Shaping a minibinder against a Pteromalinae SCP domain-containing protein

The surface that this binder covers, on an SCP domain-containing protein from Pteromalinae, centres on an exposed beta strand flanked by helices and loops rich in polar and charged side chains. The 69-residue binder lays its fifth strand alongside that target strand and rests its helix nearby. All structures and binding outcomes here are predictions, with no laboratory measurements behind them.

Target sequence: MKSFKVLTFTFLAFSNFLVVFSNDYDAHAADYCNLNCTSGFDDGVVEPHVLCTFRNPSPAKACTDIQKVGLTEEEKQKVLDVHNKLRQFVASGLETRGSPGPQPLAKDMPILEWDEELAFLAQRAAIQCSIEHYCSDVERFPVGQNIAYTGIPSKKYDLEDMVKSWYDEVQYFNAGEVPSFVPRESDSGLPDIEHYTQLVWAQTTKIGCGLIVWRENKLYKTNLYCNYGESGNYESDPVYKTA

Starting binder: MLKDFEEVTFYDDDKTFRSKKGIRLTLIKSKNNPKYYQLRIKNPNGSYLTVSILVESEEDLDEVLKEFE

Predicted complex (target, then binder):
Amino acid sequence: MKSFKVLTFTFLAFSNFLVVFSNDYDAHAADYCNLNCTSGFDDGVVEPHVLCTFRNPSPAKACTDIQKVGLTEEEKQKVLDVHNKLRQFVASGLETRGSPGPQPLAKDMPILEWDEELAFLAQRAAIQCSIEHYCSDVERFPVGQNIAYTGIPSKKYDLEDMVKSWYDEVQYFNAGEVPSFVPRESDSGLPDIEHYTQLVWAQTTKIGCGLIVWRENKLYKTNLYCNYGESGNYESDPVYKTA
Amino acid sequence: MLKDFEEVTFYDDDKTFRSKKGIRLTLIKSKNNPKYYQLRIKNPNGSYLTVSILVESEEDLDEVLKEFE
Repeated sequence: MKSFKVLTFTFLAFSNFLVVFSNDYDAHAADYCNLNCTSGFDDGVVEPHVLCTFRNPSPAKACTDIQKVGLTEEEKQKVLDVHNKLRQFVASGLETRGSPGPQPLAKDMPILEWDEELAFLAQRAAIQCSIEHYCSDVERFPVGQNIAYTGIPSKKYDLEDMVKSWYDEVQYFNAGEVPSFVPRESDSGLPDIEHYTQLVWAQTTKIGCGLIVWRENKLYKTNLYCNYGESGNYESDPVYKTA
Repeated sequence: MLKDFEEVTFYDDDKTFRSKKGIRLTLIKSKNNPKYYQLRIKNPNGSYLTVSILVESEEDLDEVLKEFE
């Protein structure tokens, strides 16, 4: 009897179809409605989940004159590499800035790995073309979120500069709080530091980001959303363990 | 420039504005890139976000800030 399996039967093409369908997060959007989405806050407030709220995979109407949707594979690697470079820089004791600095050596700082679910949810958030936090928890863990927005008259953006703008909050960060994180009060008038502490949060091991570029009022506008899993910035937890 | 906001505080390279509804905007100028600003938006309920703003002139900054009025 001939080996029809080796001769690339028509069923093999159909099998490839079935594999593709198993990775569609939109097909399971209702499951996200059942999460108690808190973004890691312990105040008992449940927020609408991004995938539950925004079922339409197409960019929102506010996204006028769309120039680009999503990160290329090269750009995903760039965002990942910049994060890991900055995490290693602070972990090696090389960051002298802070209020006060220098930032202490880290005992262990994991390399972030790209996570497709986190990236999918970040992309859904980005295509709303709004500057809002969207709760993006997954069943595996609560999710933290950093947002960067640019508007310039030329058709360009710089992912490294956008990520570094989160990291540069280290200049305002009290190095003495690394062992036990202290959130800043919304009424304090002090600069925010939570994009930095999320970026270097040692217990966060996964990242996924989304991007859209659109044009409005003579400016090329860029939303970059990055989701972090597990979420950082838990009060009284270490940002990272010191060496 | 932000018609429904008043300037409340000034801290080194930043300015903080507050609306009548209690929305707080903090604009922070980057020391390492003079075209780069951070805008922090804090709502009365305590939620907030930070966005990075890259512009090539102060005129363009004014246009970008209109998005948040």

Each step makes two substitutions in the reference, the best design so far, and is judged against it. Positions up to 69 refer to the binder, and higher numbers to the target.

Step 1 changes D to Y at position 60 and V to Y at position 64, both in the helix. D60 rests against target L219, and V64 against target Y149. Predicted affinity decreases. The variant has no reliable placement on the target, so its contacts are unknown, but two added rings may crowd this face of the helix. The starting design remains the reference.

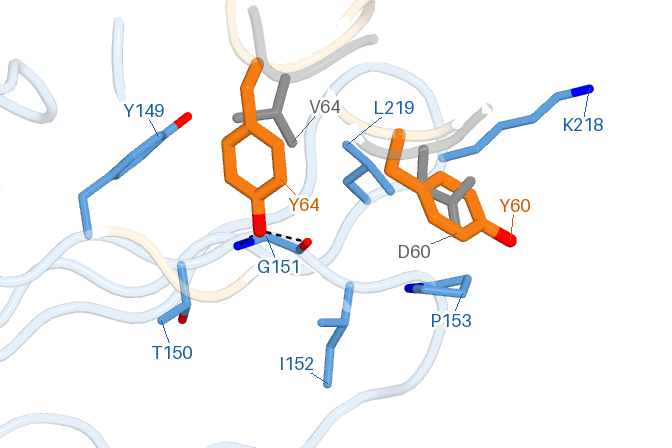
D to Y at position 60 and V to Y at position 64 near target Y149 and L219, with old side chains gray, new ones orange and target residues blue. In every panel, a dashed line is a polar contact in that particular model; the discussion ignores those that don't recur across predictions.

Step 2 changes D to K at position 60 and E to K at position 63, where both helix residues touch target L219. The pair is expected to hurt. No clear binding mode emerges; one possibility is that the lysines repel nearby target K218.

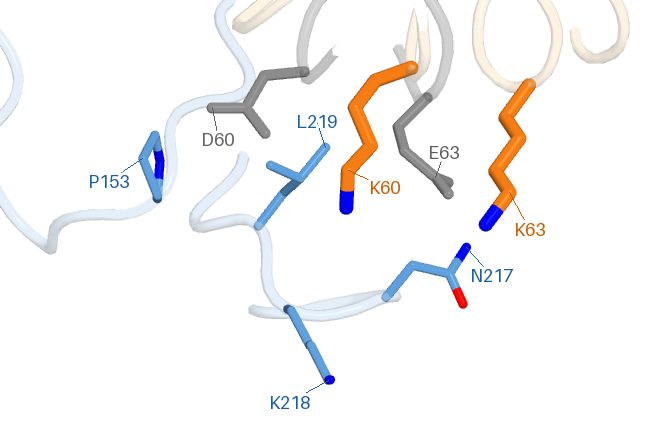
D to K at position 60 and E to K at position 63, beside target N217, K218 and L219.

Step 3 changes E to K at position 67 and F to L at position 68, at the end of the helix. E67 forms a salt bridge with target K221 while lying near the similarly charged E216, and F68 leans on target I131. Predicted affinity falls, and the binder's placement becomes uncertain. Losing the bridge or the ring may outweigh any relief of repulsion from E216.

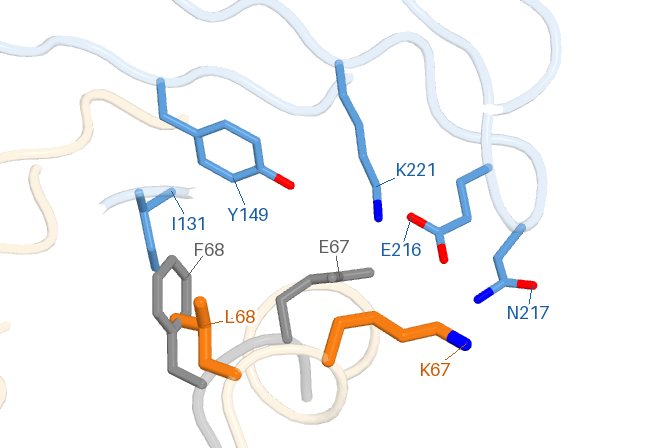
E to K at position 67 and F to L at position 68, with target I131, E216 and K221.

Step 4 changes Q to K at position 38 in the fourth strand and V to F at position 55 in a loop. Q38 grazes target E169, and V55 brushes target G151 and I152. These substitutions are expected to hurt. Lysine could in principle pair with E169, but there is no dependable complex to show this or to explain the loss.

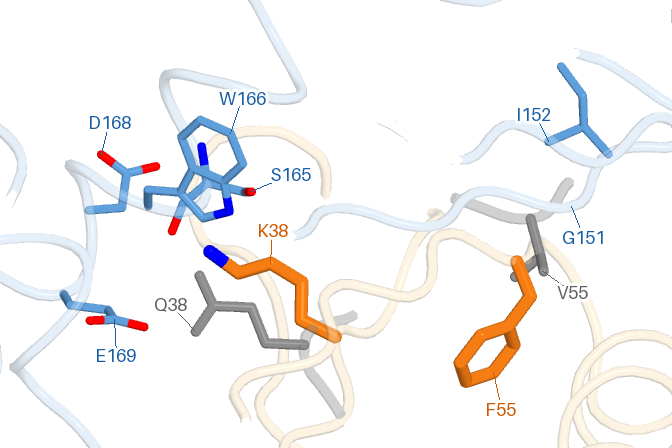
Q to K at position 38 and V to F at position 55, overlaid on the reference pose near target G151, I152 and E169.

Step 5 combines V to S at position 55 with D to L at position 60. The valine lightly touches target G151 and I152, while the aspartate meets target L219. Predicted affinity decreases, with no settled geometry. Offering a leucine to a target leucine is apparently not enough in this combination.

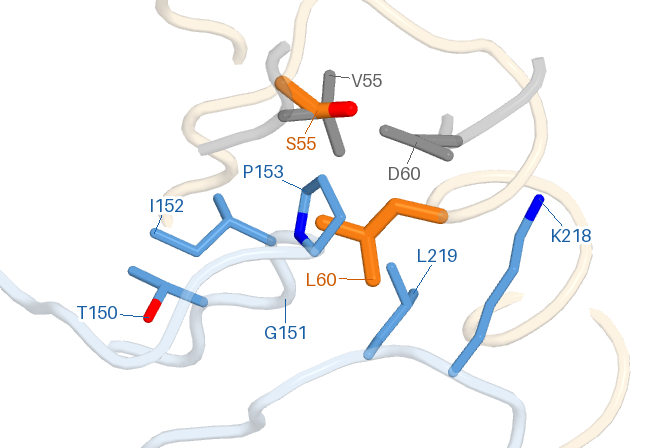
V to S at position 55 and D to L at position 60, overlaid on the reference pose near target I152 and L219.

Step 6 changes Q to Y at position 38, near target E169, and S to L at position 52 in the fifth strand. S52 touches target A148, pairs its backbone with Y149 and hydrogen-bonds to S165. The combination is expected to hurt. Its contacts are unresolved, but leucine lacks serine's hydroxyl and may be too bulky where the strands meet.

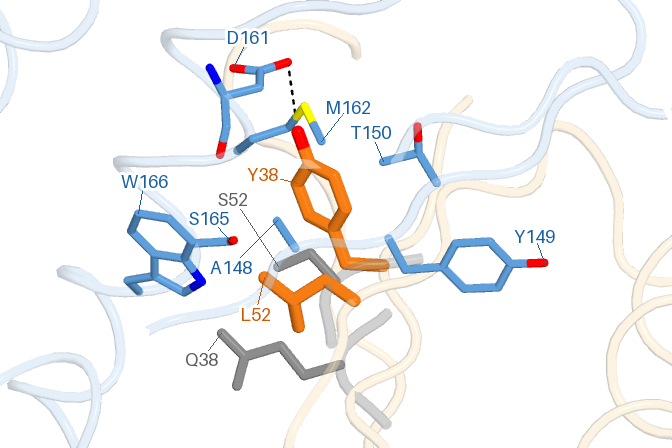
Q to Y at position 38 and S to L at position 52, with target A148, Y149 and S165.

Step 7 alters the fourth strand, with R to Y at position 40 and K to Q at position 42. R40 skims target P191 and D192, and K42 just reaches target S186. Predicted affinity drops. The binder cannot be placed with confidence; removing two positive charges may weaken its attraction to this acidic loop.

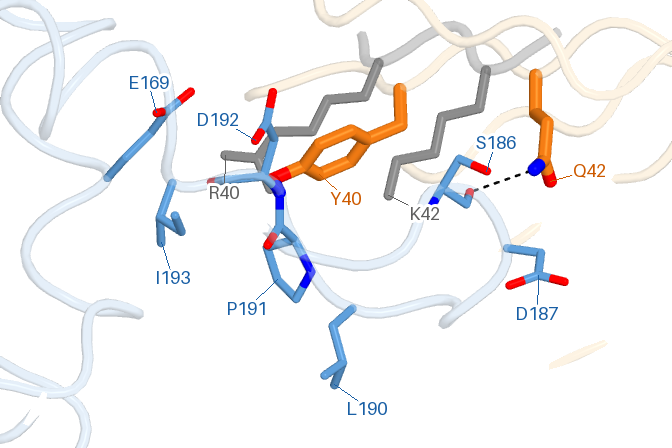
R to Y at position 40 and K to Q at position 42, beside target S186, P191 and D192.

Step 8 changes Q to H at position 38, which grazes target E169, and V to Q at position 51, which sits against target I131 and I147. This is expected to hurt. No trustworthy pose results, though a polar amide is plausibly a poor partner for two isoleucines.

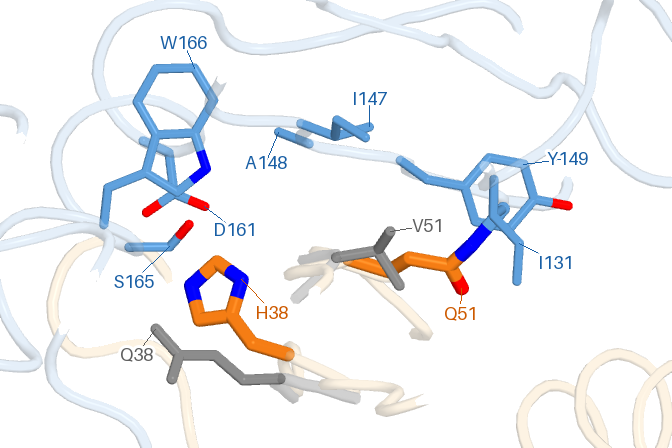
Q to H at position 38 and V to Q at position 51, with target I131, I147 and S165.

Step 9 changes I to Y at position 53 in the fifth strand and E to V at position 56 in the following loop. I53 has slight contact with target Y149, and E56 forms a salt bridge with target K156. Predicted affinity declines. The new arrangement is unclear, but valine cannot keep the bridge, which may contribute.

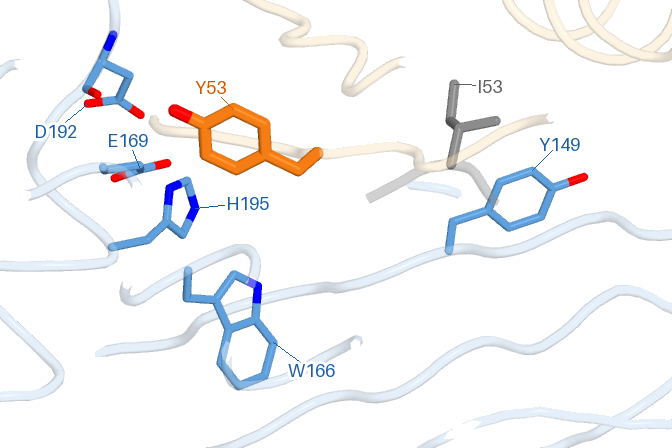
I to Y at position 53, overlaid on the reference pose with target Y149 and W166.

Step 10 changes T to D at position 50 and F to H at position 68. T50, in the fifth strand, hydrogen-bonds to target D192 and meets H195 through packing and a backbone hydrogen bond; F68 touches target I131. The substitutions are expected to hurt, and they leave the interface undefined. Aspartate may repel D192, while histidine offers I131 a more polar ring.

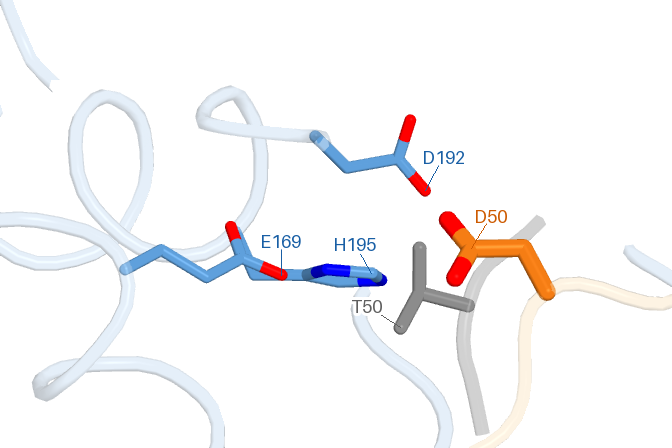
T to D at position 50, among target E169, D192 and H195.

Step 11 changes L to D at position 54 and E to D at position 67. L54 lies against target T150 from the fifth strand, and E67 pairs with target K221. Predicted affinity decreases, without a credible pose. A charge at a packing site could be costly, as could a shorter reach toward K221.

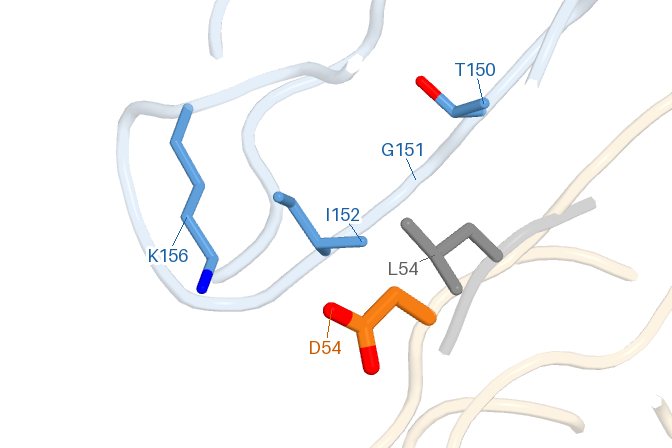
L to D at position 54, beside target T150, G151 and I152.

Step 12 joins K to Y at position 42 with E to V at position 56, replacing a light contact with target S186 and the bridge to target K156. The pair is expected to hurt, and its contacts cannot be assigned. The valine shared with step 9 casts suspicion on the lost bridge, although neither step isolates it.

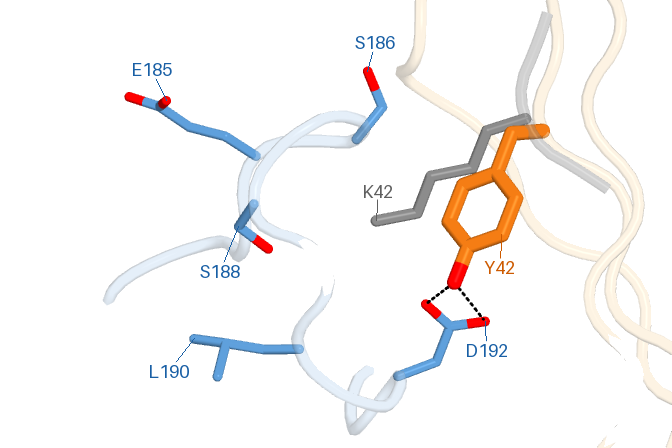
K to Y at position 42, near target E185, S186 and D192.

Step 13 changes K to E at position 42 and I to R at position 53, residues that only brush target S186 and Y149, respectively. Predicted affinity goes down. With the complex uncertain, repulsion between the new glutamate and target E185 or D187 is only a possible cause.

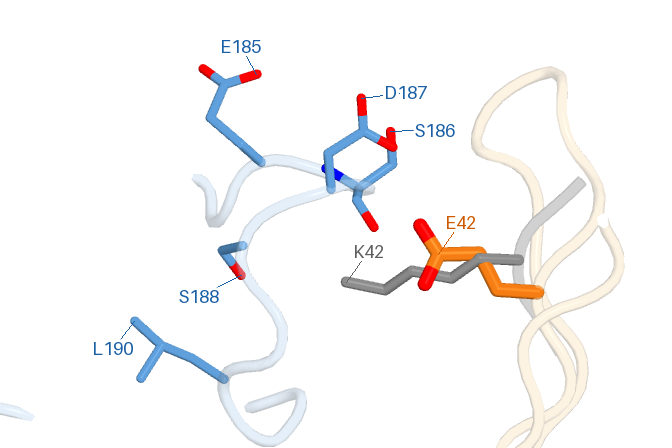
K to E at position 42, overlaid on the reference pose near target E185, S186 and D187.

Step 14 changes K to F at position 42, beside target S186, and T to S at position 50, against target D192 and H195. Together they are expected to hurt, and no firm placement is found. Serine keeps the hydroxyl but loses a methyl group that may aid packing; the missing lysine charge could equally be responsible.

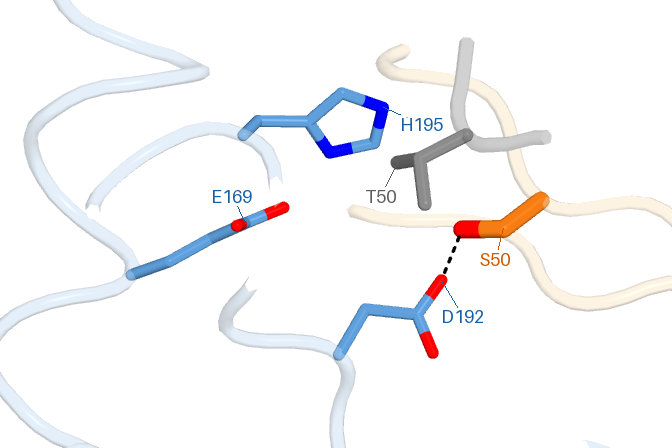
T to S at position 50, with target D192 and H195.

Step 15, still working from the starting design, changes N to K at position 43 in the fourth strand and Y to W at position 48 in the fifth. N43 has no persistent target contact, and Y48 grazes target D192 and E194. Predicted affinity increases greatly. K43 forms a salt bridge with target E132, while W48 rests on target S186 and hydrogen-bonds to it. Elsewhere, binder S30 gains hydrogen bonds to target D168 and Q171, and binder Y36 to target D161. A complementary charge and a larger ring bearing a hydrogen-bond donor probably steady the sheet against the target's loops, though their contributions cannot be separated. Both are carried into the new reference.

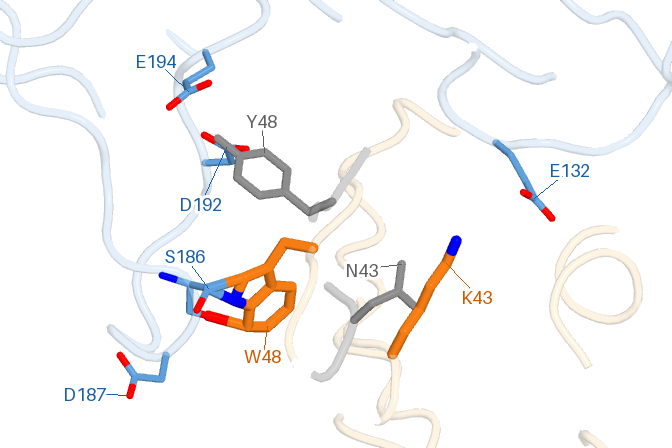
N to K at position 43 and Y to W at position 48, with target E132, S186 and D192.

Step 16 changes D to S at position 14 in the second strand and E to G at position 63 in the helix. D14 makes no lasting contact, while E63 in this reference hydrogen-bonds to target N217 and lies against N217 and L219. The pair is expected to help, and both substitutions are kept. S14 has no steady partner either, and G63 only brushes L219. Binder K42 gains a hydrogen bond to target S186, and E56 settles against target K156. Binder L54 gains a backbone hydrogen bond to target T150 but loses its packing there and its backbone pairing with G151; R40 loses a bond to the backbone of target E185. These mixed changes do not clearly explain the gain.

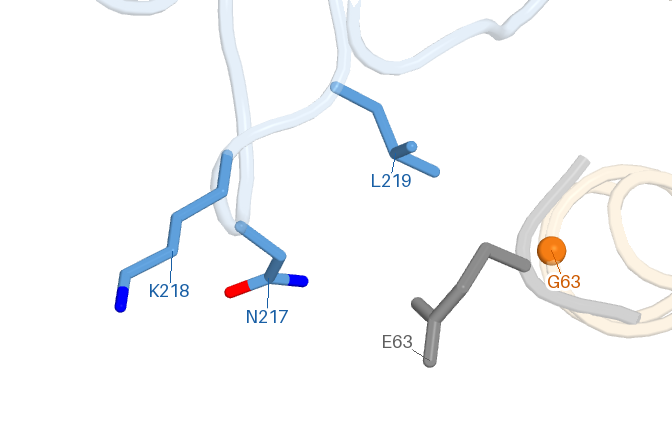
E to G at position 63, beside target N217, K218 and L219.

The best design overall comes from step 16. It carries S14, K43, W48 and G63, has a confidently modelled interface, and is predicted to bind far better than the start.

Final binder: MLKDFEEVTFYDDSKTFRSKKGIRLTLIKSKNNPKYYQLRIKKPNGSWLTVSILVESEEDLDGVLKEFE

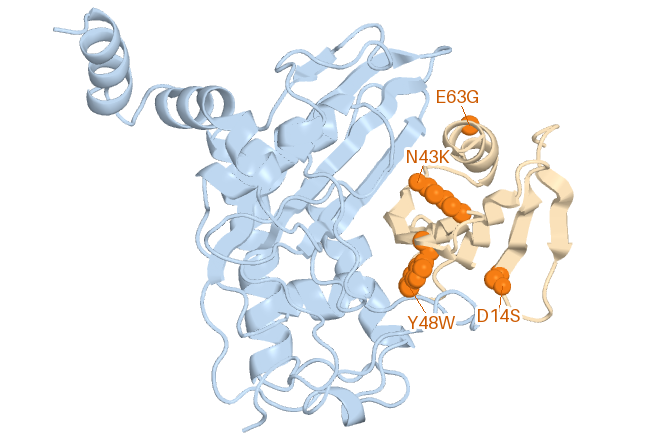
The whole final complex, with the target pale blue, the binder pale orange and side chains that differ from the start as orange spheres.

The predictions favor a binder whose fifth strand pairs with the target's backbone at I147 and Y149, through positions 52 and 54. Along that strand, the preferred design has threonine at 50 for target D192 and H195, a small side chain at 52, and nonpolar ones at 51, 53 and 54. Helix residues V64 and F68 add hydrophobic cover for target Y149 and I131.

Around this core, the predictions favor matched charges and hydrogen bonds. The largest gain comes with K43 and W48 together, facing target E132 and S186. Binder R40 and K42 also engage the S186 loop, S30, Y36 and Q38 bond to the helical surface from target D161 to Q171, and glutamates at 56 and 67 meet target K156 and K221. The glutamate at 63 appears dispensable. Because substitutions come in pairs, the cautions are tentative: avoid added bulk at 52 and 64, polar groups at 51 and 54, an acid at 50, loss of the salt bridges, and replacement of Q38, K42 or D60.